Target, an HTH crp-type domain-containing protein from Chromatiales: MSLDQDSLNTHFGDIWPVHNDAFAELLVMLRRHFGGDLDRMLVLAIIGARTLARGRIARMSYDRFMVPNRPDPETAPINLQSIADYSGIPRETVRRKVNDLERLGWIIRRDKGYLIATEKAARDLAPATEATMRYLLKVVTACNQAAD

Starting minibinder, 71 residues: SDDDEEIMEQFMKALMLILQMLVQMMKNMGGNGGPQQFLKLQIQILEFTAFLLMLAMRAADDDDDDDDDDD

Here is the predicted structure of the unmutated complex.
């Protein structure tokens, strides 16, 4: 069965409630993993998404996002003000979360104060990745069942 | 194995489709308010999960056959 936008639109009524329930579970597990510090989680998320150097992930097609190990030639830079503007988190709070994340080794500073996420973040956050896969399993299962 | 790779590919494809649907829903609402902010939060969190999953997939590829940096 092939997942595509047309299939998701056709079966929206069957799939979206499953997404909503599974996303709520995912959010609870991510919150627990970050000790209730959703601002730290969100700051890391914004930096990590930009580290892939592919622009806004939500605006990419699957084919473009999955280009193997040959990304666009530049990392998408982001600084404290950009994070605050995008997230709505106050700039001073963002600064404190960035300091926390840097101390953890989950982000590093580059030229001109730009921030990138490290592979250490991905390794340390394996439980978050497992929670993500559980969410996706439920969504994919719903998609497959709807197409029956 | 081959089954694991197919499952991960399905996971990433589903994630990207959900993200694109969330973006479209945000555009279709046409307002600034609580419902749009919740959609934006979902997009931000799911972008984070895409980052985590992509790095996990890259780690699997690198273990396989990336010896060019030996020299």
């Amino acid at each position: 069965m092939s997942l595509d936008q047309d299939s998701l639109n056709t079966h929206f009524g069957d799939i979206w409630p499953v997404h909503n329930d599974a996303f709520a579970e995912l959010l609870v597990m991510l919150r627990r993993h970050f000790g209730g510090d959703l601002d730290r989680m969100l700051v890391l998320a914004i930096i990590g998404a930009r580290t892939l150097a592919r622009g806004r992930i939500a605006r990419m097609s699957y084919d473009r996002f999955m280009v193997p190990n040959r990304p666009d030639p530049e990392t998408a830079p982001i600084n404290l003000q950009s994070i605050a503007d995008y997230s709505g988190i106050p700039r001073e709070t963002v600064r404190r979360k960035v300091n926390d994340l840097e101390r953890l080794g989950w982000i590093i500073r580059r030229d001109k104060g730009y921030l990138i996420a490290t592979e250490k973040a991905a390794r340390d956050l394996a439980p978050a990745t497992e929670a993500t896969m559980r969410y996706l399993l439920k969504v994919v299962t719903a998609c497959n069942q709807a197409a029956d | 194995s081959d089954d694991d790779e197919e499952i991960m590919e399905q996971f990433m494809k589903a994630l990207m489709l959900i993200l694109q649907m969330l973006v479209q829903m945000m555009k279709n609402m046409g307002g600034n308010g609580g419902p749009q902010q919740f959609l934006k939060l979902q997009i931000q969190i799911l972008e984070f999960t895409a980052f985590l999953l992509m790095l996990a997939m890259r780690a699997a590829d690198d273990d396989d056959d990336d010896d060019d940096d030996d020299d």

The site is largely helical and hydrophobic. The binder's first helix lies against target W16, Y62, F65 and L136, and its second against target F23, I57, Y86 and L125. Target residues are always identified as such, and all others belong to the binder. Every structure and binding effect described here is computed, not measured. Each round modifies the current lead, initially the starting design.

## Round 1

I to L at position 18 and T to L at position 49 lower predicted affinity. L18 still meets target V139, while the larger L49 reaches beyond target T132 to target L26 and Y135. The binder shifts and loses packing against target Y62, possibly to accommodate that bulk.

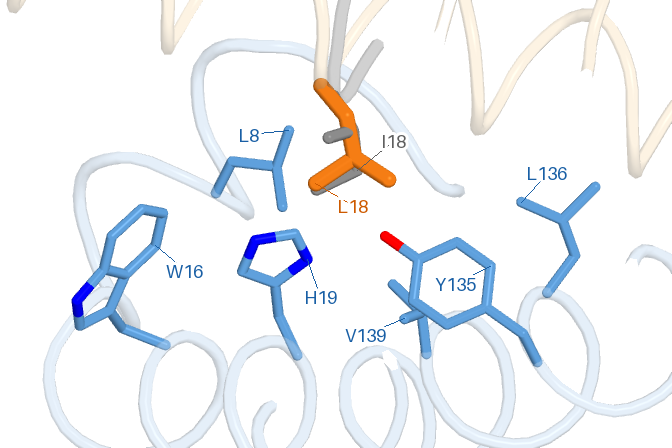
I to L at position 18 near target Y135 and V139, with the old side chain gray, the new one orange and target residues blue. In every panel, a dashed line is a polar contact in that particular model; the discussion ignores those that don't recur across predictions.

## Round 2

With Q to V at position 10 and L to S at position 53, predicted binding is reduced. Q10 has little contact to lose, but L53 rests on target M133, which serine only grazes. Losing this hydrophobic contact is the likelier cause.

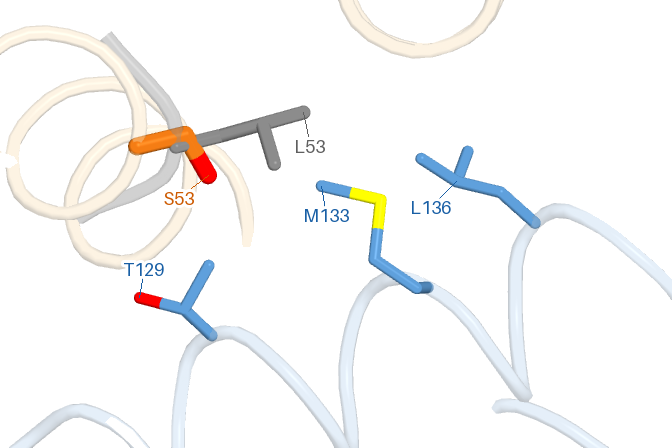
L to S at position 53, beside target T129, M133 and L136.

## Round 3

K to F at position 13 and M to L at position 16 leave predicted binding essentially unchanged. F13 gives up a hydrogen bond to the backbone of target L3. Although the binder shifts, L16 stays against target Y62 and F65, which may be sufficient. Neither substitution is kept.

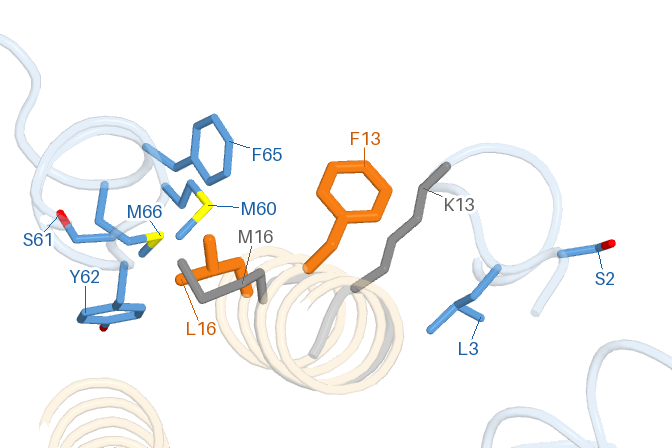
K to F at position 13 and M to L at position 16, with target L3, Y62 and F65.

## Round 4

After L to S at position 52 and L to I at position 55, the modelled interface deteriorates. S52 trades packing against target L125 and A128 for hydrogen bonds to target T129, while I55 retains target A122. The polar bonds probably fail to repay the lost hydrophobic burial.

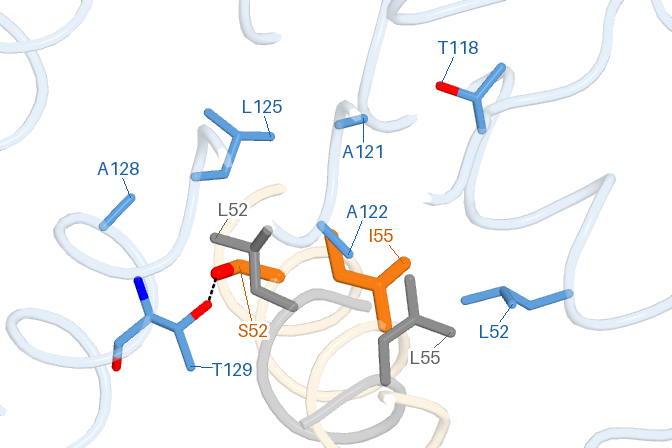
L to S at position 52 and L to I at position 55, among target A122, L125, A128 and T129.

## Round 5

M to F at position 12 and L to W at position 52 sharply reduce predicted binding. In the current lead, M12 meets target Y62 and F65, and L52 meets target L125 and A128. Rigid aromatic rings may overfill these spaces, but the variant cannot be placed reliably enough to tell.

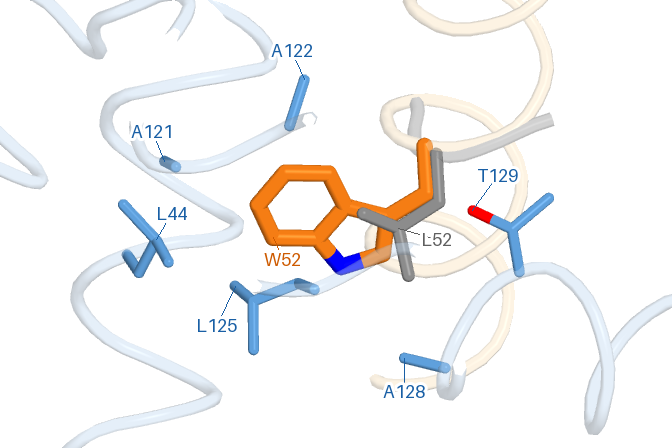
L to W at position 52, with target L44, L125 and A128.

## Round 6

Predicted affinity is about the same with T to A at position 49 and R to V at position 58. Alanine preserves the contact with target T132, suggesting that a small side chain suffices, and V58 merely brushes target L52. The current lead stands.

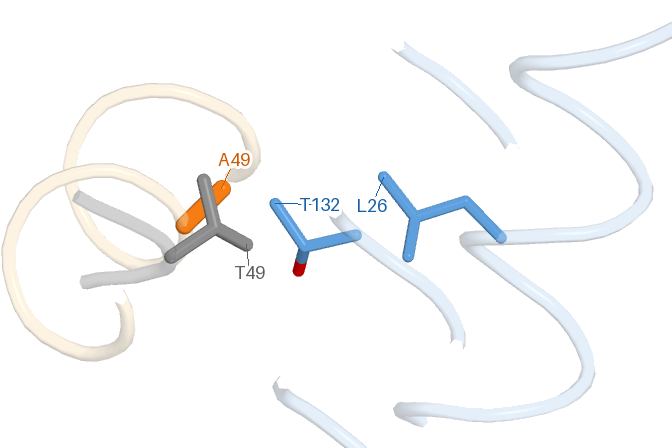
T to A at position 49, beside target L26 and T132.

## Round 7

With F to L at position 11 and Q to D at position 44, the design is predicted to bind more tightly. L11 stays against target M133, L136 and L137, exchanging target V140 for target M1. Where Q44 hydrogen-bonds to the backbone of target Y86, D44 bonds to that tyrosine's side chain and forms a salt bridge with target R56. Charge pairing plausibly explains the gain, although neither substitution is tested alone. Both enter the current lead.

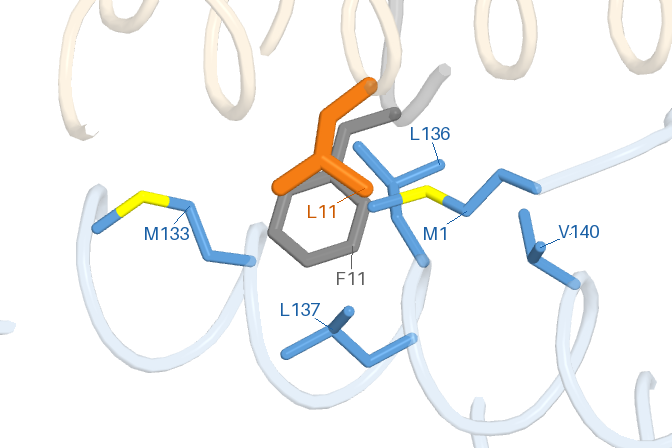
F to L at position 11, among target M1, M133, L136, L137 and V140.

## Round 8

L to F at position 22 and A to N at position 50 make predicted affinity much lower. F22 keeps target W16 and adds target H19, but N50 loses alanine's contact with target I57, and M12 leaves target Y62 and F65. A larger, polar residue may fit poorly at position 50, though the new ring could also disturb the packing.

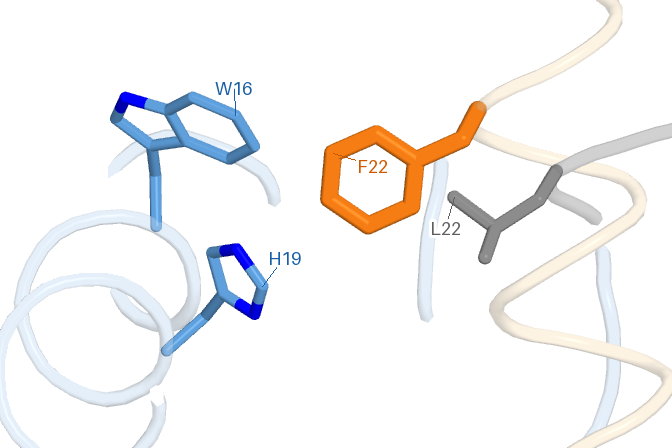
L to F at position 22, beside target W16 and H19.

## Round 9

The modelled interface improves with L to M at position 55 and D to R at position 62. Flexible M55 keeps target E119 and A122 and also reaches target L52. Whereas D62 has no stable partner, R62 forms a salt bridge with target E119. Either change could be responsible, and both are carried forward.

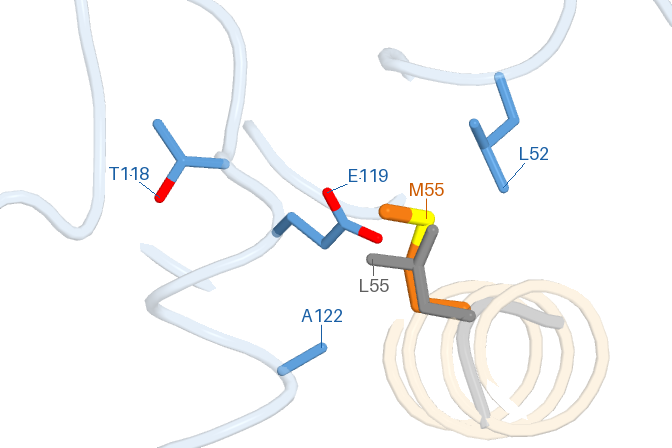
L to M at position 55, with target L52, E119 and A122.

## Round 10

A to Y at position 14 and E to L at position 47 reduce predicted binding. Y14 gains packing against target M1, L3 and V140. Leucine, however, cannot reproduce the salt bridge from E47 to target R56, or its hydrogen bonds to the backbone of target I57 and A58. That loss appears to outweigh the added packing.

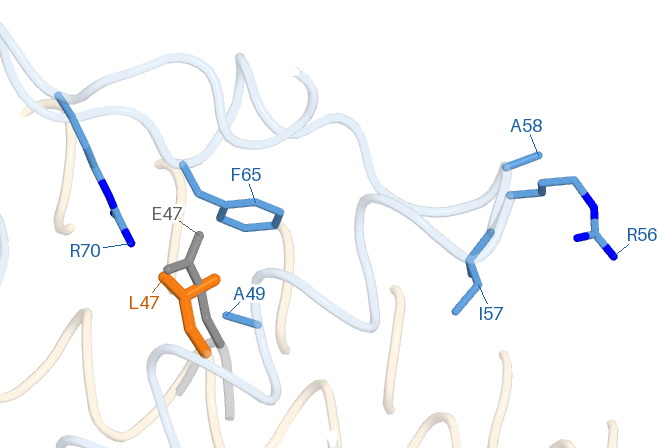
E to L at position 47, near target R56, I57 and A58.

## Round 11

The variant with L to F at position 17 and L to R at position 46 is predicted to bind far more weakly. No dependable bound arrangement emerges. In the current lead, L17 touches target L3 and D4, and L46 lies against target F23 and Y135, where burying a charge would probably be costly.

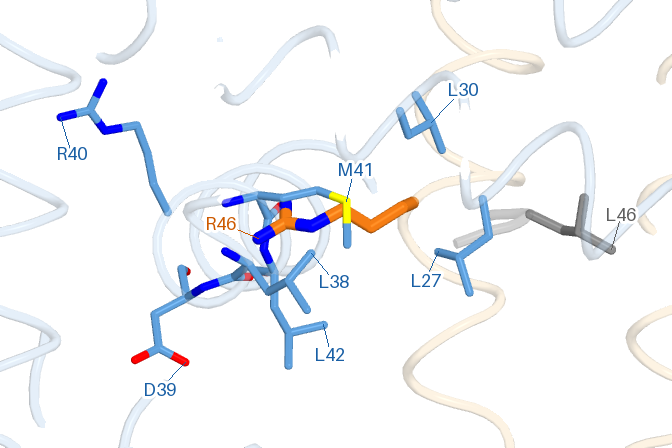
L to R at position 46, overlaid on the current lead's pose, with target L27, L30 and M41.

## Round 12

E to V at position 9 and V to Y at position 23 leave predicted affinity about level. Position 9 still only skims target Y62. Y23 gains packing against target A58 and R59, perhaps too peripheral to matter. Neither is retained.

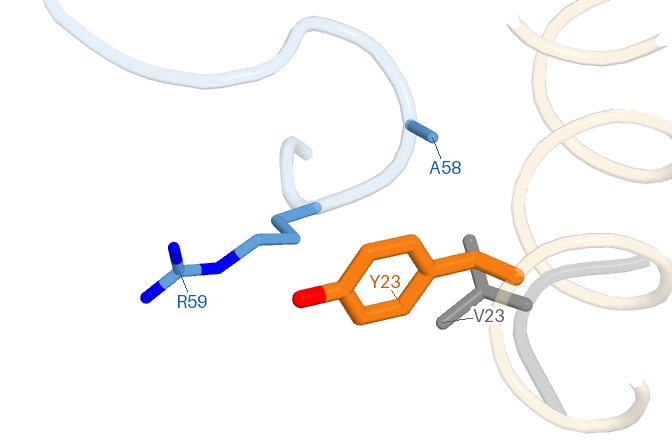
V to Y at position 23, beside target A58 and R59.

## Round 13

Following D to N at position 44 and L to E at position 52, predicted affinity is lower. Asparagine resembles aspartate in shape but lacks its charge, and the bonds to target R56 and Y86 disappear. E52 loses leucine's close fit against target A122, L125 and A128. Both losses plausibly contribute.

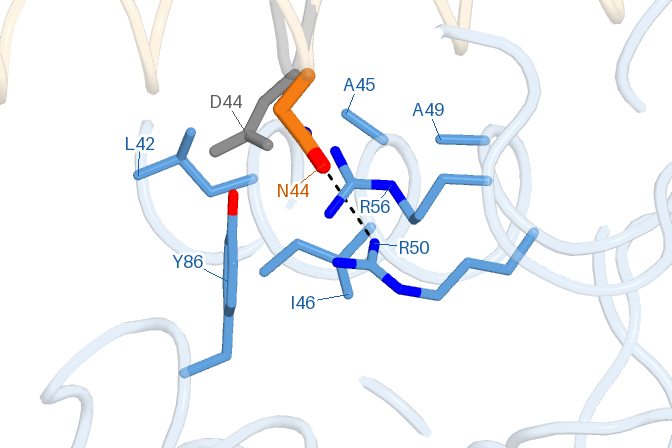
D to N at position 44, with target A45, R56 and Y86.

## Round 14

With I to T at position 18 and L to E at position 46, predicted binding is greatly reduced. The variant's placement is uncertain, so its contacts are unknown. Both original side chains lie against target Y135, and making them polar probably disrupts a shared hydrophobic patch. Position 46 has now fared badly with either charge, though always alongside another substitution.

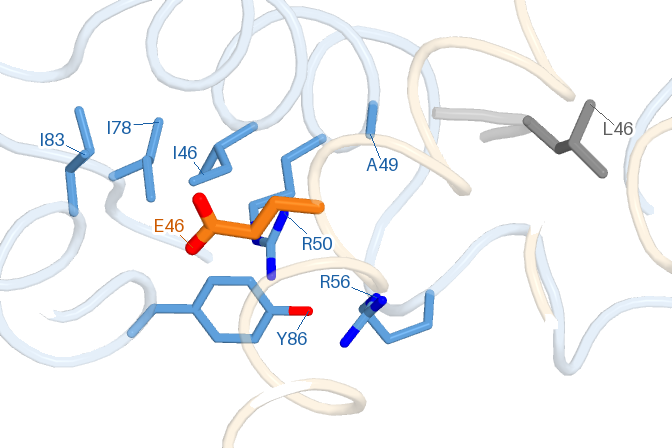
L to E at position 46, overlaid on the current lead's pose, with target R50, R56 and Y86.

## Round 15

M to Q at position 8 and D to S at position 44 cause the modelled interface to deteriorate. Position 8 is marginal to target M133 either way. Short, neutral S44 loses the bonds to target R56 and Y86, supporting the inference that a carboxylate matters here.

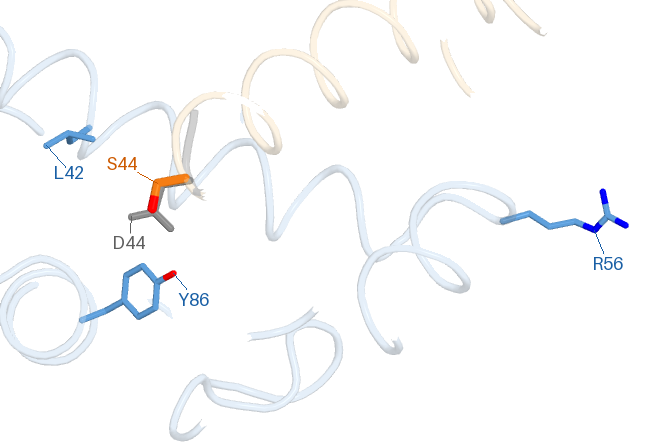
D to S at position 44, near target L42, R56 and Y86.

## Round 16

Predicted affinity is far lower with K to S at position 40 and Q to R at position 42. S40 loses contact with target Y86, while R42 keeps target H19 and F23 and adds a hydrogen bond to target N20. The binder shifts, drawing K13 and M16 off target Y62, which may cost more than the new bond provides.

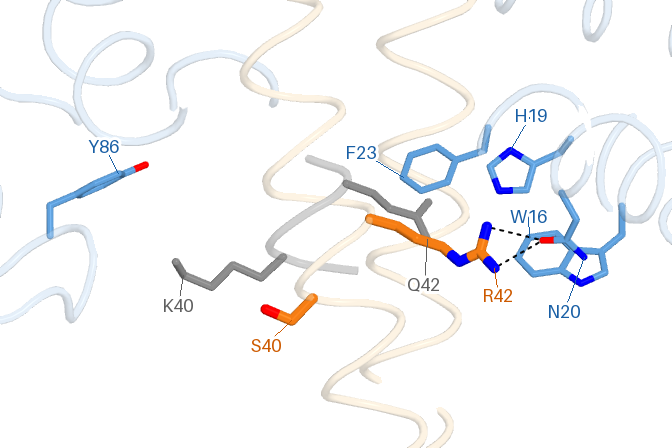
K to S at position 40 and Q to R at position 42, with target H19, N20, F23 and Y86.

## Round 17

M to I at position 16 and I to V at position 43 leave predicted binding effectively unchanged, and the current lead stays. I16 keeps target Y62 and gains target S61 but loses target I57, M60 and F65. Position 43 remains at the fringe. The contacts do not explain why these losses are tolerated.

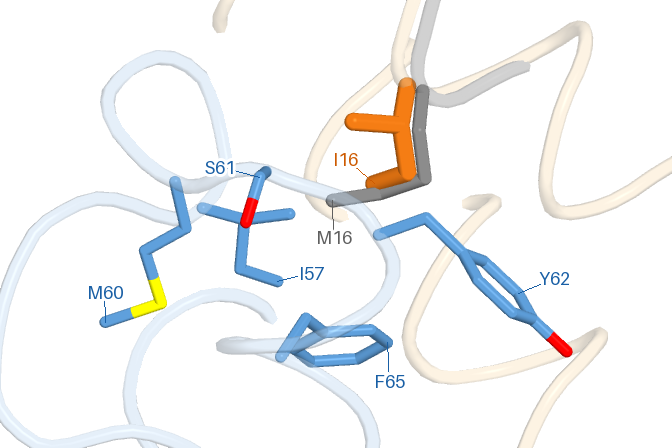
M to I at position 16, among target I57, M60, S61, Y62 and F65.

## Round 18

With E to Q at position 9 and M to A at position 25, predicted affinity holds steady. Q9 scarcely reaches target Y62, like the glutamate it replaces. A25 gives up target F12 and W16, perhaps affordably because M21 also covers them. Neither substitution is adopted.

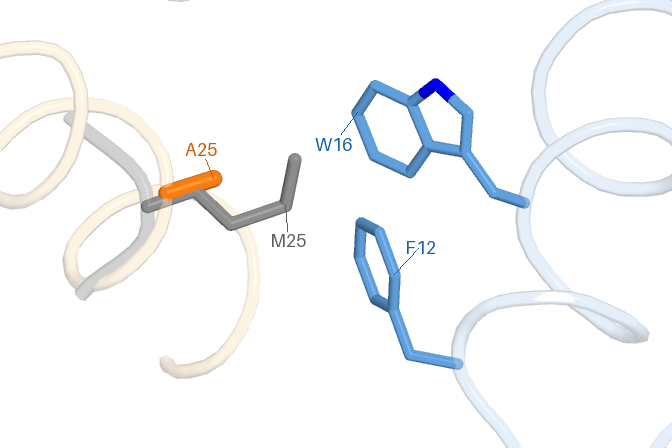
M to A at position 25, beside target F12 and W16.

## The resulting design

The best design is the one from round 9: SDDDEEIMEQLMKALMLILQMLVQMMKNMGGNGGPQQFLKLQIDILEFTAFLLMMAMRAADRDDDDDDDDD

It carries F to L at position 11, Q to D at position 44, L to M at position 55 and D to R at position 62. Its modelled interface is confident, and its predicted affinity is much higher than that of the starting design.

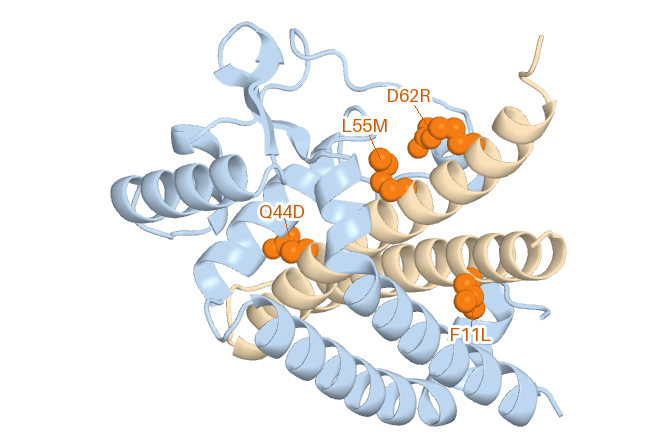
The final complex, with the target pale blue, the binder pale orange and the substituted side chains as orange spheres.

The predictions favor a hydrophobic face supported by matched charges. On the first helix, L11, M12 and I18 cover target M133, F65 and Y135, respectively. On the second, leucines suit positions 46, 52 and 53, and methionine suits position 55. Acidic side chains at positions 44 and 47 pair with target R56, while arginine at position 62 pairs with target E119.

Because substitutions come in pairs, these individual preferences remain inferences. Positions 9, 13, 16, 23, 25, 43 and 58 tolerate the replacements tried. The predictions argue against charge at position 46, polar or very bulky residues at position 52, removal of either acid near target R56, and larger side chains at positions 42, 49 and 50. They favor keeping both helices seated over adding a local contact that displaces established packing.